Q: The target is the bacterial pyrroloquinoline quinone biosynthesis protein PqqD: MEPTDLKDLTFSKKEDFVTREIAGETIIVPIRKQAGDLESIYTLNELGTTIWGMIDGKTKVSKIIEAIHENYNTSRENAARDVVEFLQSLEEARLIQSSK

The starting binder is a nanobody: QVQLQESGGGLVQAGGSLRLSCTTSGRTSDIHAVSWFRQAPGEEREFVGAINRRSGITYYADSVKGRFTISRDNAKNTFYLQMNSLKTEDTAVYYCAANTGKMFSLRPESYDYWGQGTQVTVSS

Computed backbone of the complex, before any changes:
Amino acid sequence: MEPTDLKDLTFSKKEDFVTREIAGETIIVPIRKQAGDLESIYTLNELGTTIWGMIDGKTKVSKIIEAIHENYNTSRENAARDVVEFLQSLEEARLIQSSK
Amino acid sequence: QVQLQESGGGLVQAGGSLRLSCTTSGRTSDIHAVSWFRQAPGEEREFVGAINRRSGITYYADSVKGRFTISRDNAKNTFYLQMNSLKTEDTAVYYCAANTGKMFSLRPESYDYWGQGTQVTVSS
């Protein structure tokens, strides 16, 4: 998925997970009754937690990239790569879905 | 870059205890999580446990829960695996591994940096 192709997209979180934020990091746990499987748990570092917090079905990817560029000591190009790669990882893990 | 080095392996009798260390160096502030894996001859690497570097939250495989404890000393850039009530089936090469990404799972594919391994042998 190319950064240019993504910039007008928005994403929303899927509903079959619960999250907990601890010390600026996020734990994502499936809410299925049978799920005690450690392989289904994901954790996000501080940057991942920040991006995760902007995934609300309304915020365009371009705005997420701008927020990361403005709030971190990084180039716009690096911010775009970090955001796009992270969103792709979340989508591959089926934690988010695209919306228009 | 992150480098990891395990130490503390050796020979121990069943029922005994051993403490492994994983010393990290390089860009250690990039570490999101450190995990311990083990591999017995002819087997695939098996997840043992993990710790988030910042929050200190730990995760354990069912086979070691209640017997093994992971801790960290961030000032020394070192992670520990305290192994108690050791069994012969705990015999393996133990590896520490680091994830430096924004997201990790407990699967080996989430870890970009691995140590060389340290042998733990539990005799009956």

How does it sit on the target?

A: The structures and outcomes described here are computed predictions, plausible but untested by measurement. Numbering is sequential along each chain, rather than by an antibody scheme.

In the binder's CDR3, Lys102 and Phe104 form backbone hydrogen bonds with target Asn45 and Thr43. Binder Lys102 and Met103 reach toward the target's helices, while Leu106 rests on target Leu38. CDR2 makes polar contacts with target Glu25 and Glu46, and His32 of CDR1 lies along target Thr43 to Asn45.

Q: What does K102M do?

A: It is predicted to be helpful and is carried forward. Methionine gives up lysine's salt bridge to target Asp82, but keeps the backbone bond and the packing, and adds contact with target Gly48. With target Leu47 and Phe86 lining it, this site probably suits an uncharged, flexible chain.

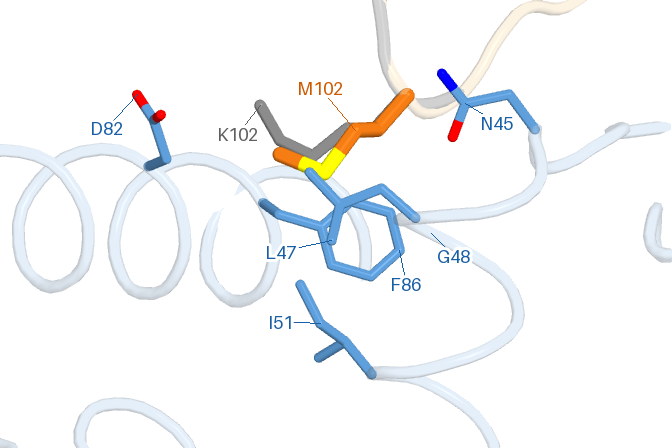
K102M is shown with the old side chain gray, the new one orange and target residues blue, including Leu47, Asp82 and Phe86. Here and below, any dashes link polar atoms that lie close in one sampled model; the text goes by what most predictions agree on, which may be fewer bonds.

Q: What about M102S at the same position?

A: It scores below the best design so far, so Met102 stays. Serine adds a hydrogen bond to target Asn45 but no longer reaches Leu47, Gly48 or Asp82. Filling this space appears to matter more than the extra polar bond.

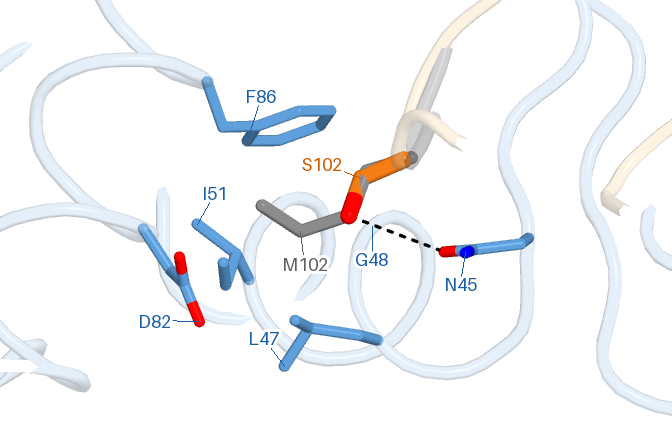
M102S is shown beside target Asn45, Leu47 and Phe86.

Q: How does I57L+R107Y fare?

A: The calculation disfavors the pair. Leucine in CDR2 touches target Ile22 and Ile27 as isoleucine does, and tyrosine in CDR3 lies against target Glu39 as arginine does. These contacts do not explain the decline or show which edit causes it.

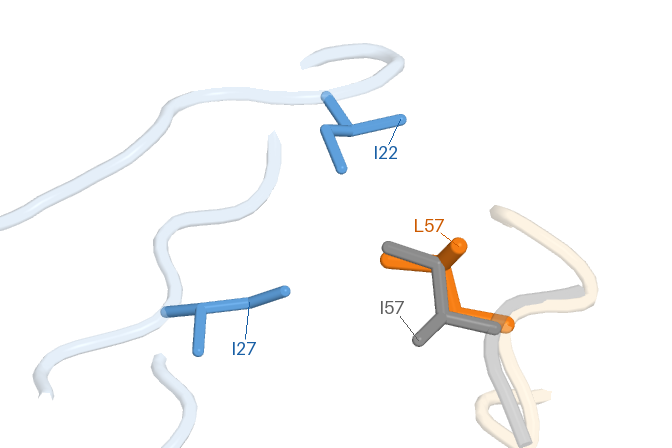
I57L is shown with target Ile22 and Ile27.

Q: And S55R+M102L?

A: This variant is predicted to be harmless but no better, and is not kept. In CDR2, position 55 trades its hydrogen bond to target Glu25 for one to the Ala23 backbone and a salt bridge with Glu46. Binder Leu102 keeps methionine's contacts except target Asp82, while binder His32 and Asn52 lose their bonds to target Thr43. Gains and losses may cancel.

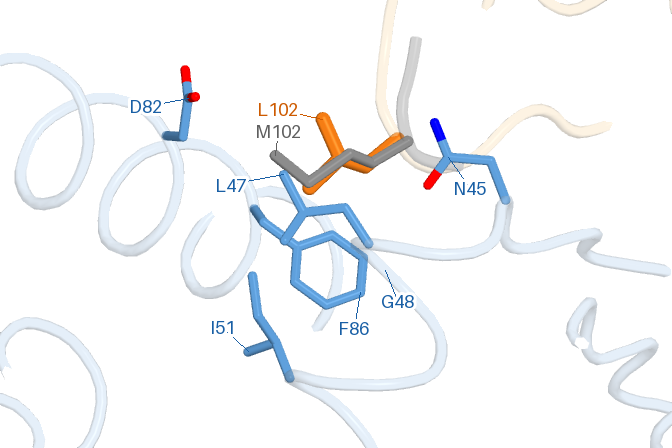
M102L is shown among target Leu47, Gly48, Asp82 and Phe86.

Q: What happens with S55Y?

A: It is predicted to be harmful. Tyrosine lies against target Ala23 and Glu25 and bonds to Glu46, replacing serine's bond to Glu25. Binder Arg54 stops packing against target Glu46, and binder His32 and Asn52 again lose their bonds to target Thr43. The ring may unsettle its neighbors without enough in return.

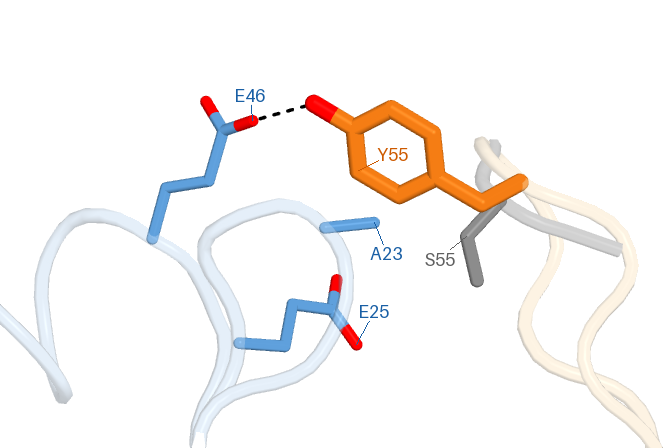
S55Y is shown near target Ala23, Glu25 and Glu46, with the old binder laid onto the new pose.

Q: How is M103Q judged?

A: It scores far below the best design so far. Binder Met103 nestles among target Tyr42, Leu44, Phe86 and Ser89, whereas with glutamine the binder cannot be placed reliably. The two side chains are similar in length, so the likely problem is burying a polar amide in a largely hydrophobic site.

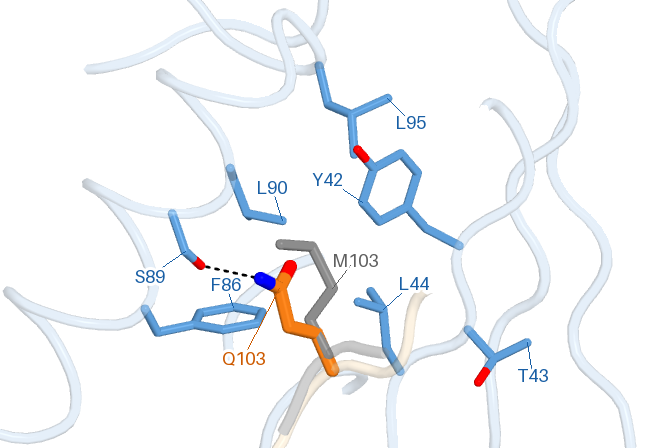
M103Q is shown with target Tyr42, Leu44, Phe86 and Leu90.

Q: What comes of Y59S+M102L?

A: The pair is strongly disfavored by the calculation. Tyr59 in CDR2 only grazes target Ile27, Ile41 and Thr43, and serine makes no lasting contact. Binder Leu102 again lacks the contact with target Asp82. Since M102L is tolerated alongside S55R, suspicion falls on losing the tyrosine, though no variant tests that alone.

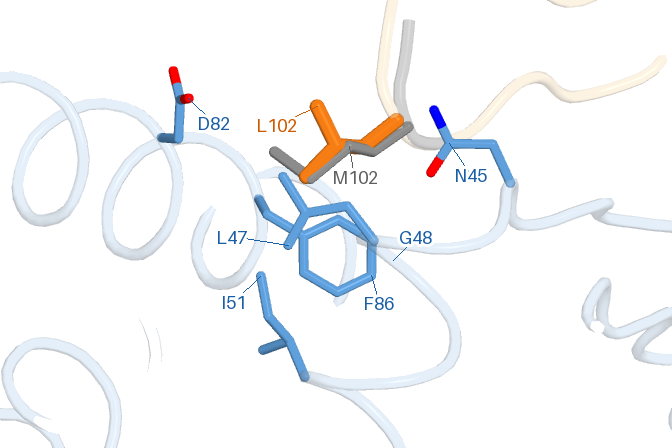
M102L is shown against target Asn45, Leu47, Asp82 and Phe86.

Q: What about G101N+L106F, both in CDR3?

A: This variant is favored by the calculation, and both edits are carried forward. Position 101 just brushes target Asn45 either way. Phenylalanine at 106 keeps leucine's contact with target Leu38 and extends to Ile41. Covering more hydrophobic surface may outweigh the hydrogen bonds lost elsewhere, including those to target Thr43, but the two edits' effects cannot be separated.

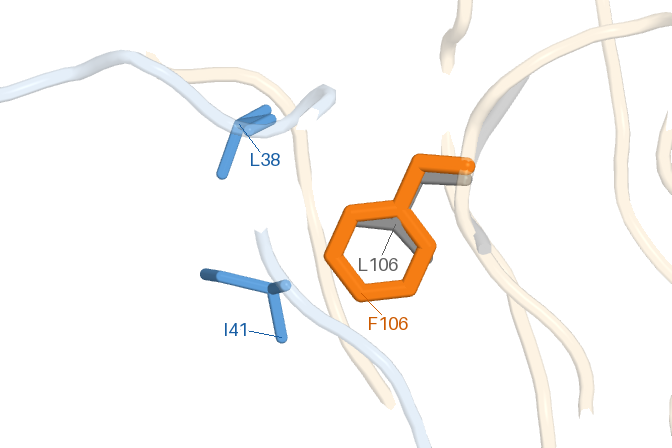
L106F is shown beside target Leu38 and Ile41.

Q: How does I57R+F104N compare?

A: It scores above the best design so far and takes its place. Position 57 shifts from target Ile22 to Ile27. Binder Asn104 loses the ring's packing against target Thr43 but keeps the backbone bond. Nearby, binder His32 and Ser55 regain their bonds to target Thr43 and Glu25, and binder Tyr59 settles against that threonine. The pair's benefit may come through these neighbors.

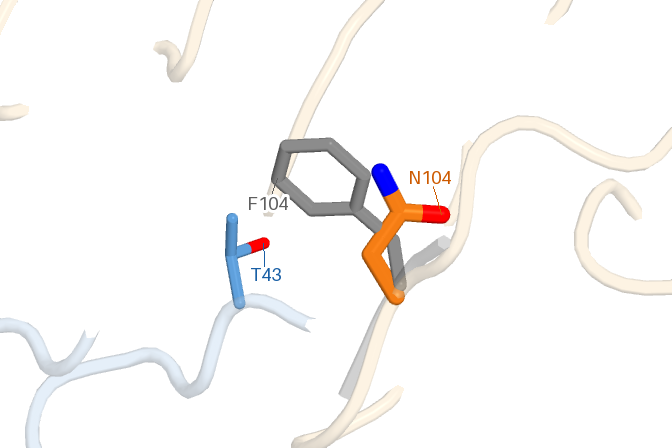
F104N is shown with target Thr43.

Q: What does N52F+S55R do in CDR2?

A: It is predicted to be harmful and is set aside. Binder Asn52 and Ser55 both hydrogen-bond to target Glu25, and neither replacement does. Phenylalanine instead lies on target Thr43, which loses its bond to binder His32 and its packing with binder Tyr59. Arginine again reaches target Ala23 and Glu46, apparently without making up for the disturbed network.

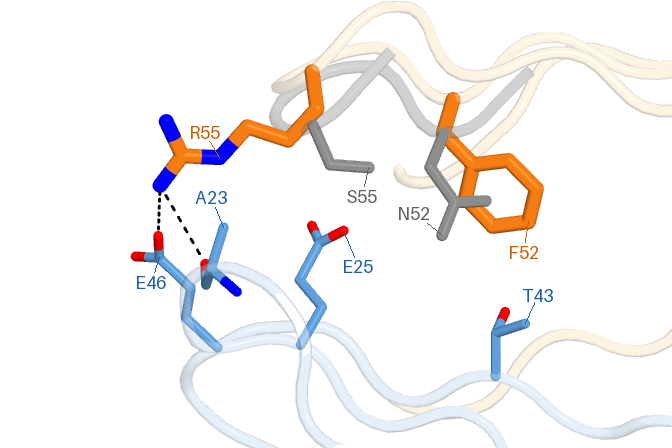
N52F+S55R is shown with target Ala23, Glu25, Thr43 and Glu46.

Q: And M102Y+F106V?

A: The calculation disfavors it heavily. No dependable arrangement of the complex emerges, so the new contacts are unknown. Tyrosine may be too bulky for methionine's place among target Leu47, Ile51 and Phe86, and valine may be too short to span target Leu38 and Ile41.

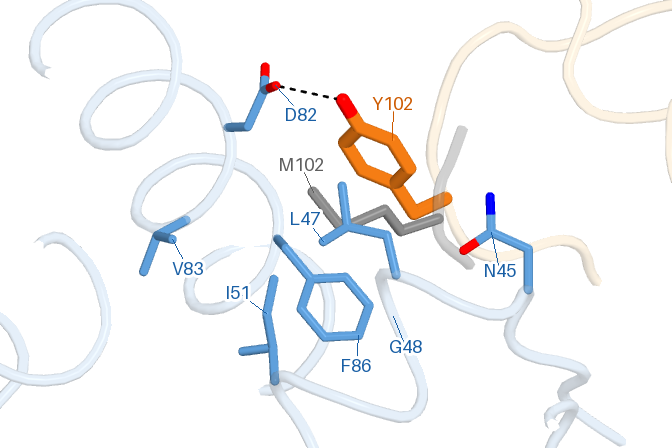
M102Y is shown among target Leu47, Ile51, Val83 and Phe86.

Q: What is the result of H32V+M103I?

A: It is predicted to be very harmful. Valine in CDR1 touches only target Asn45, giving up histidine's contacts with Thr43 and Leu44. Isoleucine at 103 retains target Tyr42 and Leu44 but loses Phe86, Ser89 and Leu90 on the helix. Both branched replacements seem to lack reach, though their shares of the loss are unknown.

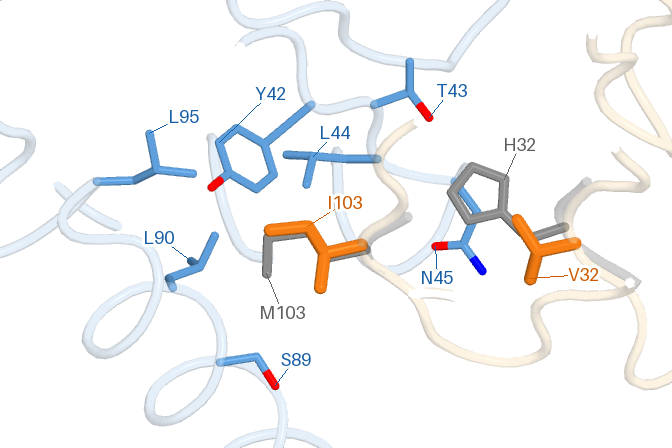
H32V+M103I is shown with target Tyr42, Thr43, Leu44 and Asn45.

Q: How does R57M fare?

A: It scores about level with the best design so far, and binder Arg57 stays. Methionine touches target Ile22 where arginine touches Ile27. Either contact seems to serve, which suggests that the positive charge is dispensable here.

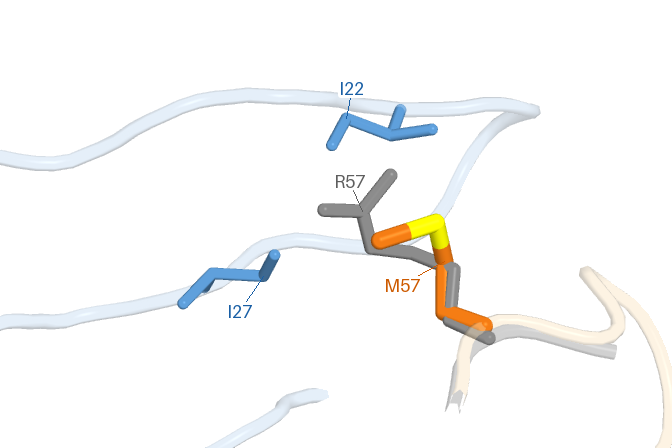
R57M is shown beside target Ile22 and Ile27.

Q: What about F106N?

A: This edit is disfavored by the calculation. Asparagine leaves target Leu38 and Ile41 and bonds to the Glu39 backbone. Binder Arg107 loses its bonds to that backbone and to target Tyr42, and the binder's framework Phe47 parts from target Leu38. A polar bond appears to be a poor exchange for this hydrophobic cluster.

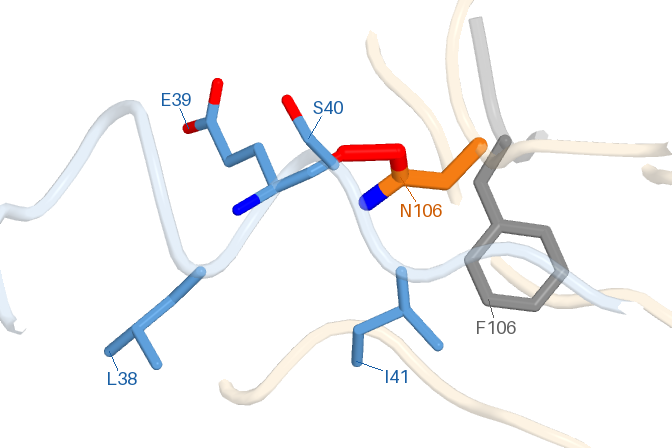
F106N is shown with target Leu38, Glu39, Ser40 and Ile41.

Q: What happens with M102I+M103L?

A: The variant scores below the best design so far. Leucine at 103 touches the same target residues as methionine. Isoleucine at 102 keeps the backbone bond but loses packing against target Asn45, Gly48 and Ile51. That points to a poorer fit for a shorter, branched chain at 102, without clearing M103L.

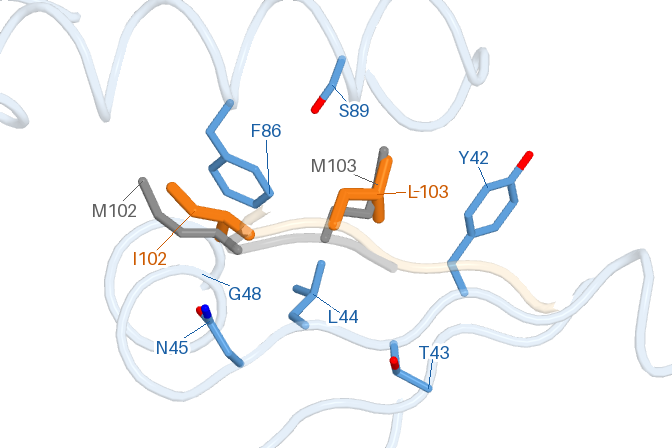
M102I+M103L is shown with target Tyr42, Leu44, Gly48 and Phe86.

Q: How is Y59V+M103F judged?

A: Together the edits are predicted to be harmful. Valine at 59 loses tyrosine's packing against target Ile27 and Thr43 and only skims Leu38. Phenylalanine at 103 gains target Ala93 but loses Leu44, and binder Arg107 no longer bonds to target Tyr42. Either edit could account for the decline.

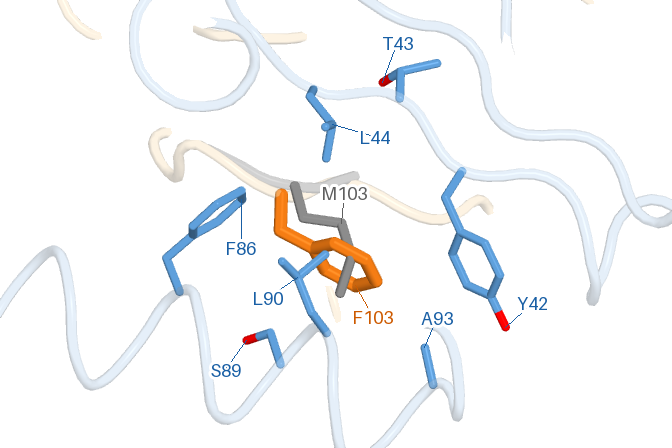
M103F is shown among target Tyr42, Leu44, Leu90 and Ala93.

Q: And M103Q+N104F?

A: It scores far below the best design so far. The binder has no trustworthy placement, so neither the packing at 103 nor the backbone bond from 104 to target Thr43 can be confirmed. M103Q alone has the same effect in an earlier design carrying Phe104, making glutamine the likely cause.

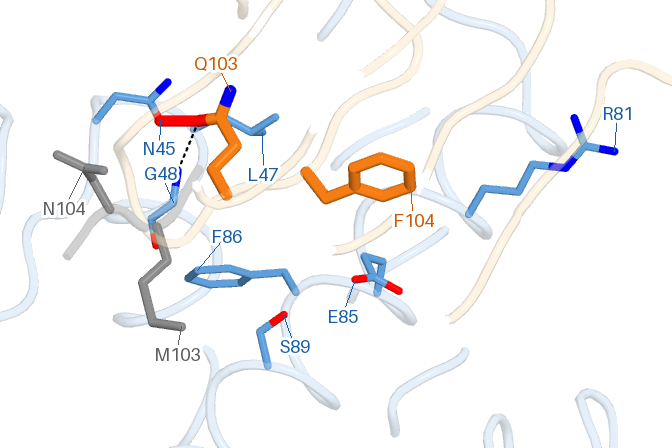
M103Q+N104F is shown with target Asn45, Leu47, Glu85 and Phe86.

Q: Which design is best overall?

A: The one carrying I57R+G101N+K102M+F104N+L106F, which scores far above the start and has a confidently predicted interface: QVQLQESGGGLVQAGGSLRLSCTTSGRTSDIHAVSWFRQAPGEEREFVGAINRRSGRTYYADSVKGRFTISRDNAKNTFYLQMNSLKTEDTAVYYCAANTNMMNSFRPESYDYWGQGTQVTVSS

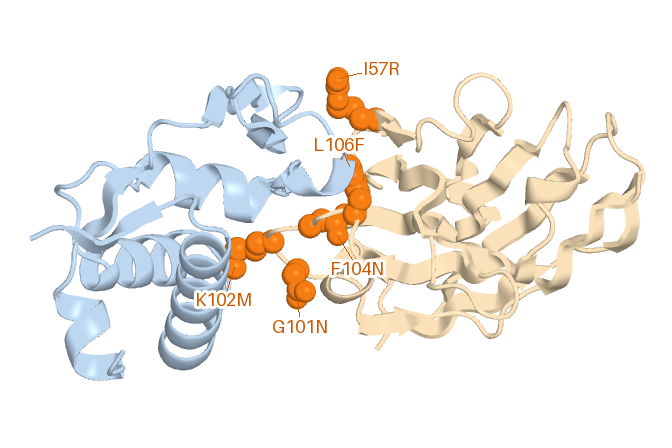
The whole final complex is shown with the target pale blue, the binder pale orange and side chains that differ from the start as orange spheres.

Q: What does this target want from a binder?

A: The predictions favor a CDR3 whose backbone pairs with target Thr43 and Asn45 while its side chains fill the hydrophobic sites nearby. Methionine suits binder position 102, beside target Leu47, Ile51 and Phe86, and position 103, between target Leu44 and the helix bearing Leu90. Phenylalanine at 106 covers target Leu38 and Ile41. Position 104 makes its backbone bond without needing a ring, and 57 accepts arginine or methionine.

Around that core, the predictions favor keeping binder His32 and Tyr59 against target Thr43, and the small polar Asn52 and Ser55 by target Glu25, although most of that evidence comes from paired edits. They disfavor glutamine at binder position 103 especially, as well as serine at 102, asparagine at 106 and tyrosine at 55. At 102 and 106, a new hydrogen bond is not expected to repay lost hydrophobic packing.